Researcher: This site on a LAGLIDADG domain protein of the homing endonuclease family, from candidate phyla bacteria, mixes exposed aromatic rings and leucines with arginines and lysines. How does a small binder cover the greasy parts while accommodating all that positive charge?

The target is MGSQQNKDSFYAYVAGFLDGDGCIAIRFEKSKTCRLGFRARVRISFTQHKQKREVLDYLCKTIGSGVVSEYQHNNMAEYTIYDQVIIEQLLNGLEPYLIVKADHLSFAKKLIVLKRTGYSSDSLKEMHNLFKEIRSLNNYPKTILLDPVTTDNKGTRYSGT

The starting 80-residue minibinder is PSEEEAEQLLYEILWFLDEVEDGRDLAAIRERVISALSAFPDPDVREVARRIRENPDISRQELIKFLDEAGDTLTDLMSQ

The two are predicted to dock like this:
């Protein structure tokens, strides 16, 4: 267990990076283990030009989860986190420091809580309302205009930047 | 319609919304939406399907609006 100040410094750094070059995305994925045949998942990602990939490798090593990939078409690298337990811990630590994507963080945390209560009529209604709210945040983001959906990580489209 | 049928269709609507906003093939999504909504035994949901069918050149924003309308209808049904 590190000191709280060391954790706070790390989260402040990551929050600045996420606000500038990151994405909080909500995805629906097919799943045979879910009662209704698919599940909602939160993803967190960070991008950099591949010449600066080492910062992404540092984040991946320090967080201890996720994958760093390179894309040939635009010379970008991307670090993506998939583990929902790690994502929840990261979101909790980032919350005090995240500025630009604070609303996306709030909606992602709401989704994680809803998934724990199971898929019911009440939770489905709340997921539908949450989807509408996230869409409202993303309707005119610069990220959609600057981030080609078909050539990069699709997750970046839902959270905007 | 049973509550389980309404829940399943609402899940499908969330899937369709994700696909529409992900920039996927709009014409293919439209056909799948029409099929799913038309099969559901509720006149208000089927009316949404009919309005989508009448709009062969539907935009992404228009399809999202219809999907939200169907989702709201299902939410009301599950509240009864």
């Amino acid at each position: 267990m590190g000191s709280q100040q060391n954790k706070d410094s790390f989260y402040a750094y990551v929050a600045g990076f996420l606000d500038g070059d990151g994405c909080i995305a909500i995805r629906f994925e097919k799943s045979k283990t879910c009662r209704l045949g698919f599940r909602a998942r939160v993803r967190i990602s960070f991008t950099q030009h591949k010449q600066k990939r080492e910062v992404l490798d540092y984040l991946c090593k320090t967080i201890g989860s996720g994958v760093v990939s390179e894309y040939q078409h635009n010379n970008m690298a991307e670090y993506t986190i998939y583990d929902q337990v790690i994502i929840e811990q990261l979101l909790n630590g980032l919350e005090p420091y995240l500025i630009v994507k604070a609303d996306h963080l709030s909606f992602a945390k709401k989704l994680i809580v809803l998934k724990r209560t199971g898929y019911s009529s009440d939770s489905l209604k709340e997921m539908h309302n949450l989807f509408k709210e996230i869409r409202s945040l993303n309707n005119y983001p610069k990220t959609i205009l600057l981030d080609p959906v078909t050539t990069d990580n699709k997750g970046t489209r839902y959270s905007g930047t | 319609p049973s509550e389980e049928e309404a829940e399943q269709l609402l899940y499908e609507i969330l899937w369709f919304l994700d696909e529409v906003e992900d920039g996927r093939d709009l014409a293919a999504i439209r056909e799948r939406v029409i099929s799913a909504l038309s099969a559901f035994p509720d006149p208000d949901v089927r009316e949404v399907a009919r309005r989508i069918r009448e709009n062969p050149d539907i935009s992404r924003q228009e399809l999202i609006k219809f999907l939200d309308e169907a989702g709201d209808t299902l939410t009301d049904l599950m509240s009864q």

Modeller: All the structures and binding outcomes here come from prediction, not measurement. The binder uses two helices. Helix 1 lays L10, Y11, L14 and W15 across a patch that includes the target's F28, F38, L124 and H128. Helix 4 follows a target helix, with binder D68 and D72 pairing with the target's R135 and K132. Each variant is built on the best design so far, the baseline, and compared with it.

Researcher: What does Y11L+E21W do?

Modeller: It comes out behind in the prediction, with no reliable placement of the binder. Y11 had rested against the target's L36, F38, Y119 and L124, while E21 formed a salt bridge with its R135. Leucine may cover that patch less well, and tryptophan cannot pair charges, but either change could be responsible.

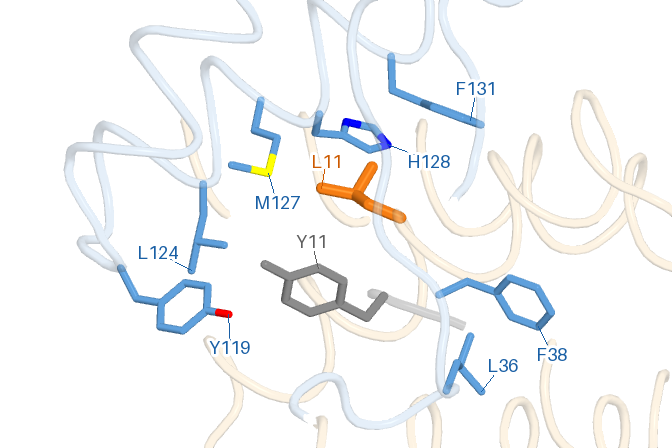
Y11L is shown near target L36, F38, Y119 and L124, with the old side chain gray, the new one orange and target residues blue. Each close-up shows one of several predicted models, with close polar atoms joined by dashes; some don't hold up in repeat predictions, and the text doesn't count them.

Researcher: And L17T+Q61N+I64G?

Modeller: This variant is predicted to stabilize the complex and becomes the baseline. T17 keeps the leucine's contact with target F131. N61 grazes the target's R135 and N139, and G64 makes a backbone hydrogen bond to R135, where isoleucine had leaned. The binder shifts, and its D72 replaces D68 in hydrogen bonding to target H128. Smaller side chains may let the helices settle differently, though no single change can be credited.

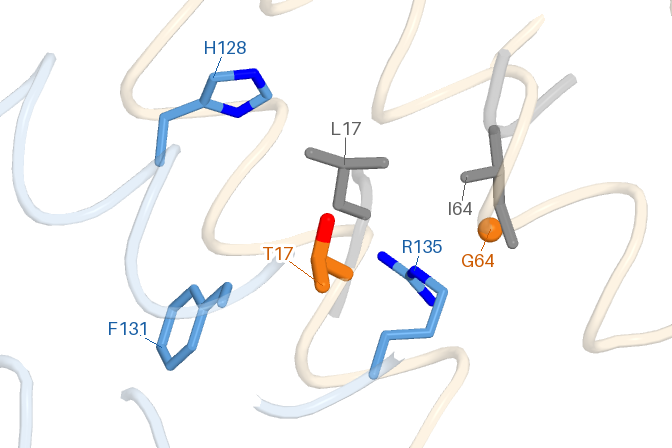
L17T and I64G are shown with target H128, F131 and R135.

Researcher: How about D18E+E21Q?

Modeller: It comes out about level in the prediction, so the baseline stays. Binder D18 had hydrogen bonded to the backbone of target F28, whereas the longer E18 forms a salt bridge with target R27. Q21 gives up the salt bridge to target R135. The gain and losses may roughly cancel.

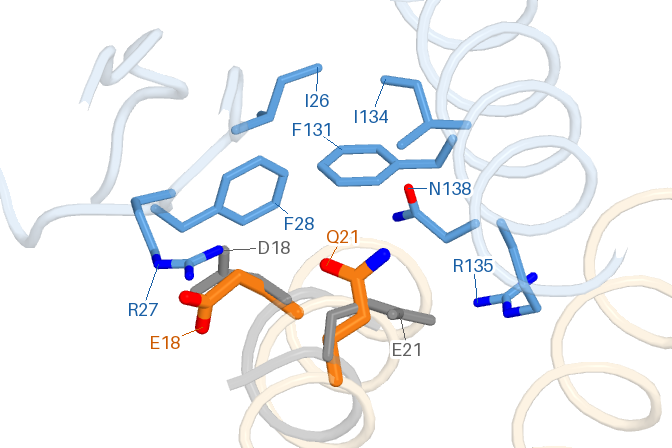
D18E and E21Q are shown with target R27, F28 and R135.

Researcher: What about D68E alone?

Modeller: The predicted stability hardly moves, and the change is not kept. Glutamate, like aspartate, lies against target K132 and pairs with target R135. Those long, flexible partners can probably accommodate an acid that is one carbon longer.

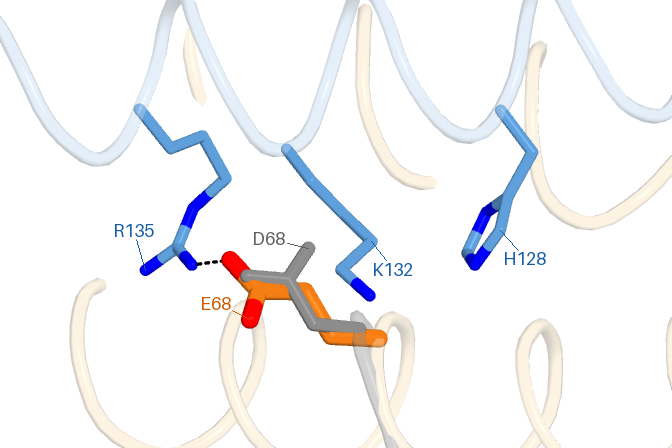
D68E is shown with target H128, K132 and R135.

Researcher: How does K65D fare?

Modeller: It comes out ahead in the prediction and joins the baseline. The binder's lysine had only brushed target R135, placing like charges close together. Aspartate forms a salt bridge with that arginine and a hydrogen bond with target Y140. Turning a likely repulsion into an attraction plausibly outweighs the loss of binder G64's backbone bond to R135.

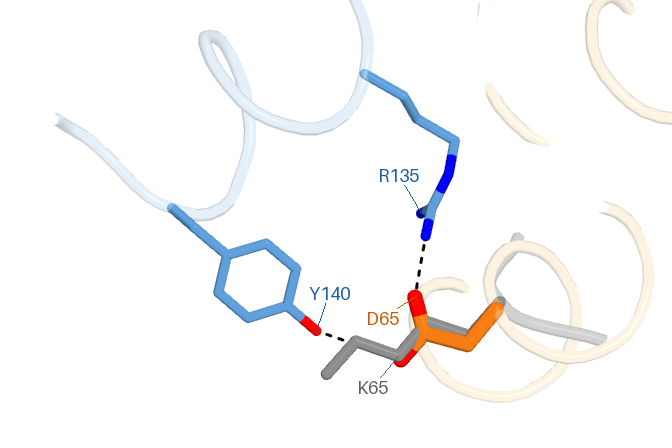
K65D is shown with target R135 and Y140.

Researcher: What happens with E7F+E21P?

Modeller: The pair is predicted to destabilize the complex and is dropped. E7 had lain against the target's S121 and L124, but F7 meets its F38. P21 loses the contact with target R135. The binder moves, and its L10 and Y11 lose some hydrophobic contacts. Proline lacks the backbone NH that a helix needs and may distort helix 1, although the phenylalanine could also drive the shift.

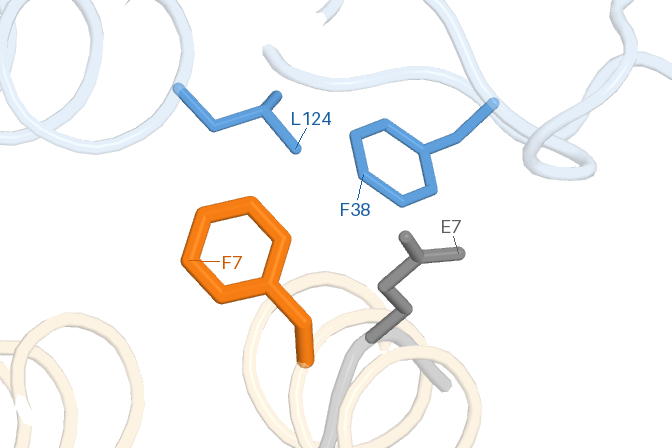
E7F is shown with target F38 and L124, with the old binder laid onto the new pose.

Researcher: And E21L+G64S+S79I?

Modeller: That falls far behind in the prediction, and the binder's position becomes uncertain. In the baseline, E21 and G64 sit by target R135, and S79 hydrogen bonds to target K125. Isoleucine cannot make that side-chain bond, and serine might crowd the arginine, but without a trustworthy structure these are guesses.

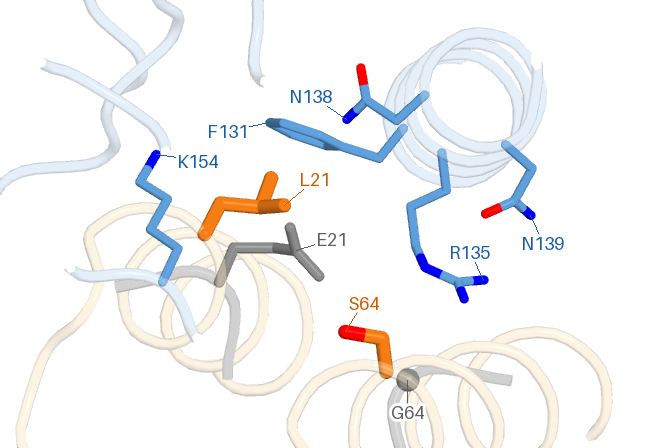
E21L and G64S are shown with target F131, R135 and N139.

Researcher: What does E21I do on its own?

Modeller: It is predicted to leave stability much as it is, so E21 stays. Isoleucine rests against target R135 as glutamate did. This suggests that position 21 needs no negative charge here, and that a hydrophobic residue there is not enough in itself to explain the earlier setbacks.

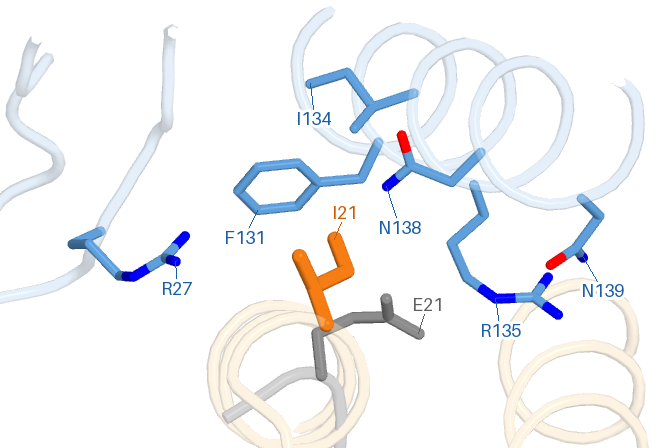
E21I is shown with target F131, R135 and N139.

Researcher: What about N61Q, which restores the starting residue?

Modeller: The prediction is roughly a tie, and N61 remains. Asparagine hydrogen bonds to target N139, while glutamine bonds to target Y140 and, through backbone, to R135. This polar edge seems to offer partners for either amide.

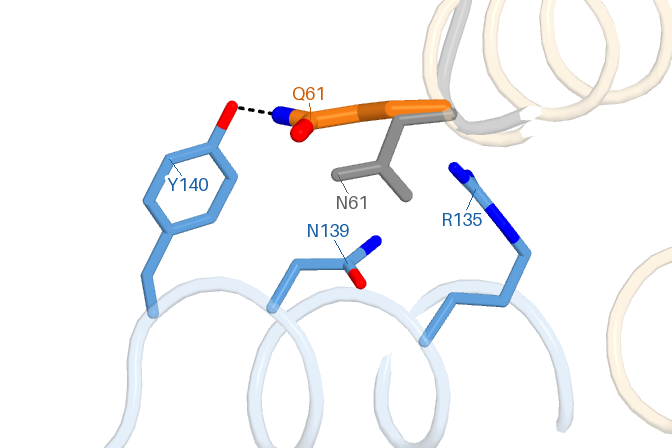
N61Q is shown with target R135, N139 and Y140.

Researcher: How does L14F+L74A turn out?

Modeller: It is predicted to stabilize the complex greatly, and both changes enter the baseline. L14 had touched the target's F28, M127, H128 and F131. F14 sits among its F28, F38 and H128, a ring-lined pocket that should suit an aromatic side chain. Nearby, binder W15 gains contact with target G37, T17 with F131, and D18 adds a backbone hydrogen bond to R27. Position 74 has no lasting target contact before or after, so F14 is the likelier cause, though A74 could act through the binder's fold.

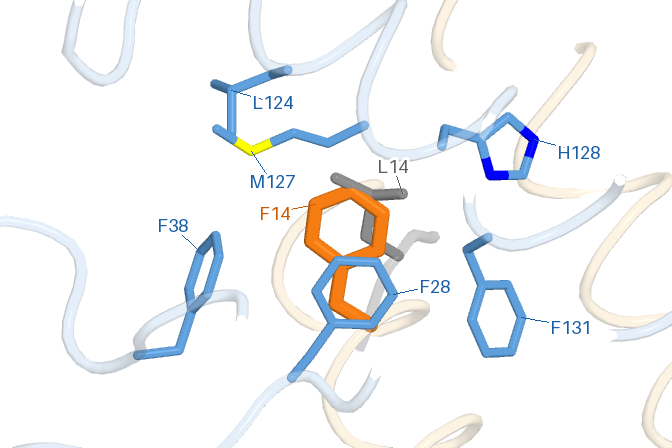
L14F is shown with target F28, F38, H128 and F131.

Researcher: And D68W?

Modeller: It lands far behind in the prediction and is discarded. Tryptophan still lies against the target's K132 and R135, but the salt bridge to R135 is gone. On helix 1, W15 and D18 also lose their newly gained contacts. Since glutamate was tolerated here, the missing charge, the added bulk or both probably matter.

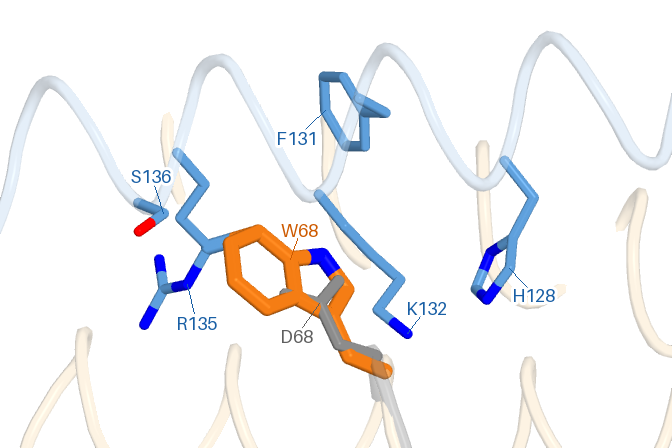
D68W is shown with target H128, K132 and R135.

Researcher: What comes of E21K+D22E+N61G?

Modeller: Together they are predicted to destabilize the complex severely, so the baseline holds. E21, which now lies against the target's R27 and F131, becomes a lysine that only skims its I26. E22 preserves the salt bridge to target R27, while G61 loses the hydrogen bond to target N139. A positive charge near the target's arginines is a reasonable suspect, but the glycine may contribute.

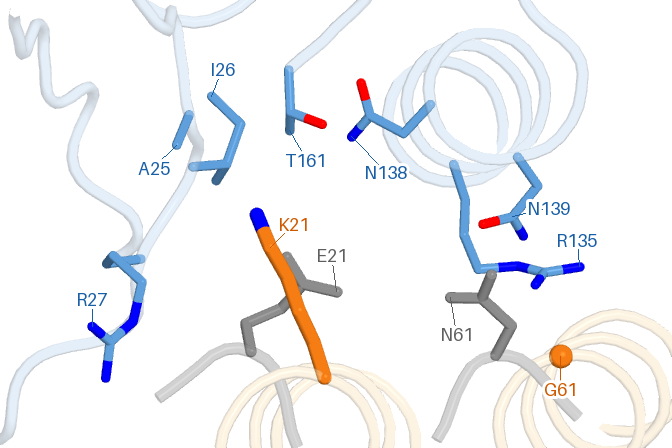
E21K and N61G are shown with target I26, R27, R135 and N139.

Researcher: How about D18Q+D68E+T75V?

Modeller: This one comes out behind in the prediction and is not kept. Q18 retains the hydrogen bond to target F28's backbone but loses the salt bridge and backbone bond to target R27. E68 and V75 keep their predecessors' contacts, V75 with the target's K125 and H128. The binder shifts, and its T17 leaves target F131. D68E was neutral on an earlier baseline, so suspicion leans toward D18Q, without proof.

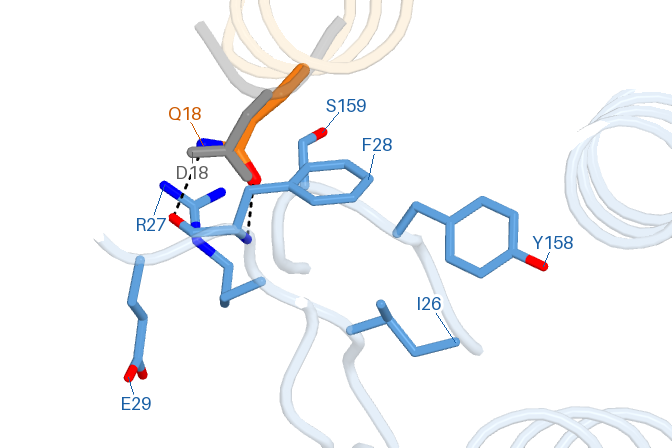
D18Q is shown with target R27, F28 and E29.

Researcher: What does F14V+D65E give?

Modeller: A large predicted destabilization of the complex, with no dependable binding arrangement, so both are dropped. Valine is probably too small to fill the space F14 occupied among the target's F28, F38 and H128. Glutamate keeps D65's charge but may fit less well between target R135 and Y140. Their effects cannot be separated.

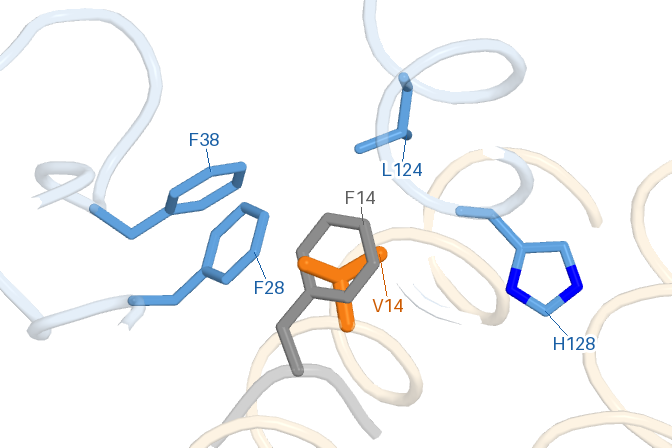
F14V is shown with target F28, F38, L124 and H128.

Researcher: And T17I?

Modeller: It trails far behind in the prediction, and T17 stays. Threonine rested on target F131, whereas isoleucine leaves that ring and just reaches target R135. Binder W15 loses target G37, and D18 loses its backbone bond to R27. The larger side chain may nudge helix 1 out of place, which would fit the earlier gain when L17 became threonine alongside other changes.

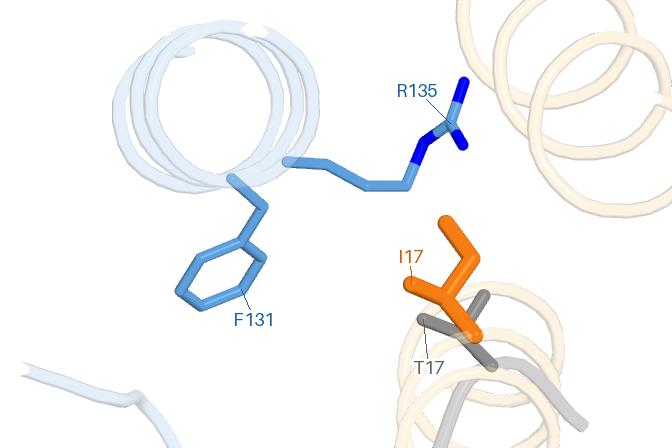
T17I is shown with target F131 and R135.

Researcher: Which design is best overall?

Modeller: The one carrying L14F+L17T+Q61N+I64G+K65D+L74A. It comes out far ahead of the start in the prediction, and its interface is modelled with confidence.

Its sequence is PSEEEAEQLLYEIFWFTDEVEDGRDLAAIRERVISALSAFPDPDVREVARRIRENPDISRNELGDFLDEAGDTATDLMSQ

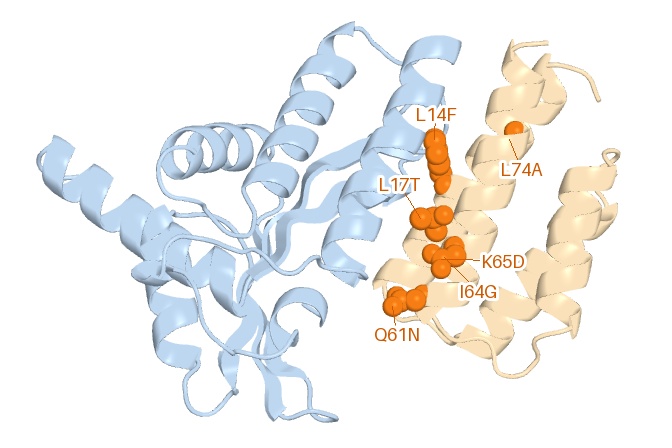
The whole final complex is shown with the target pale blue, the binder pale orange and the side chains that differ from the start as orange spheres.

Researcher: So what does this target want from a binder?

Modeller: The predictions favor a hydrophobic center on helix 1, with phenylalanine at binder position 14 among the target's F28, F38 and H128, flanked by L10, Y11 and W15. Position 17 does best with a small residue, threonine, against target F131.

Around that center, they favor acids facing the target's positive charges: binder D18 and D22 at R27, D65 and D68 at R135, and D72 at K132. Single changes support this at 65 and 68, while the case for the others rests mostly on contacts. There is some latitude, since binder position 68 accepts glutamate, 61 either amide, and 21 isoleucine.

They argue most directly against lysine at binder position 65, tryptophan at 68 and isoleucine at 17. Shrinking the aromatics at 11 or 14, removing the charge at 18, and placing proline or lysine at 21 also look risky, though those appear only in combination with other changes.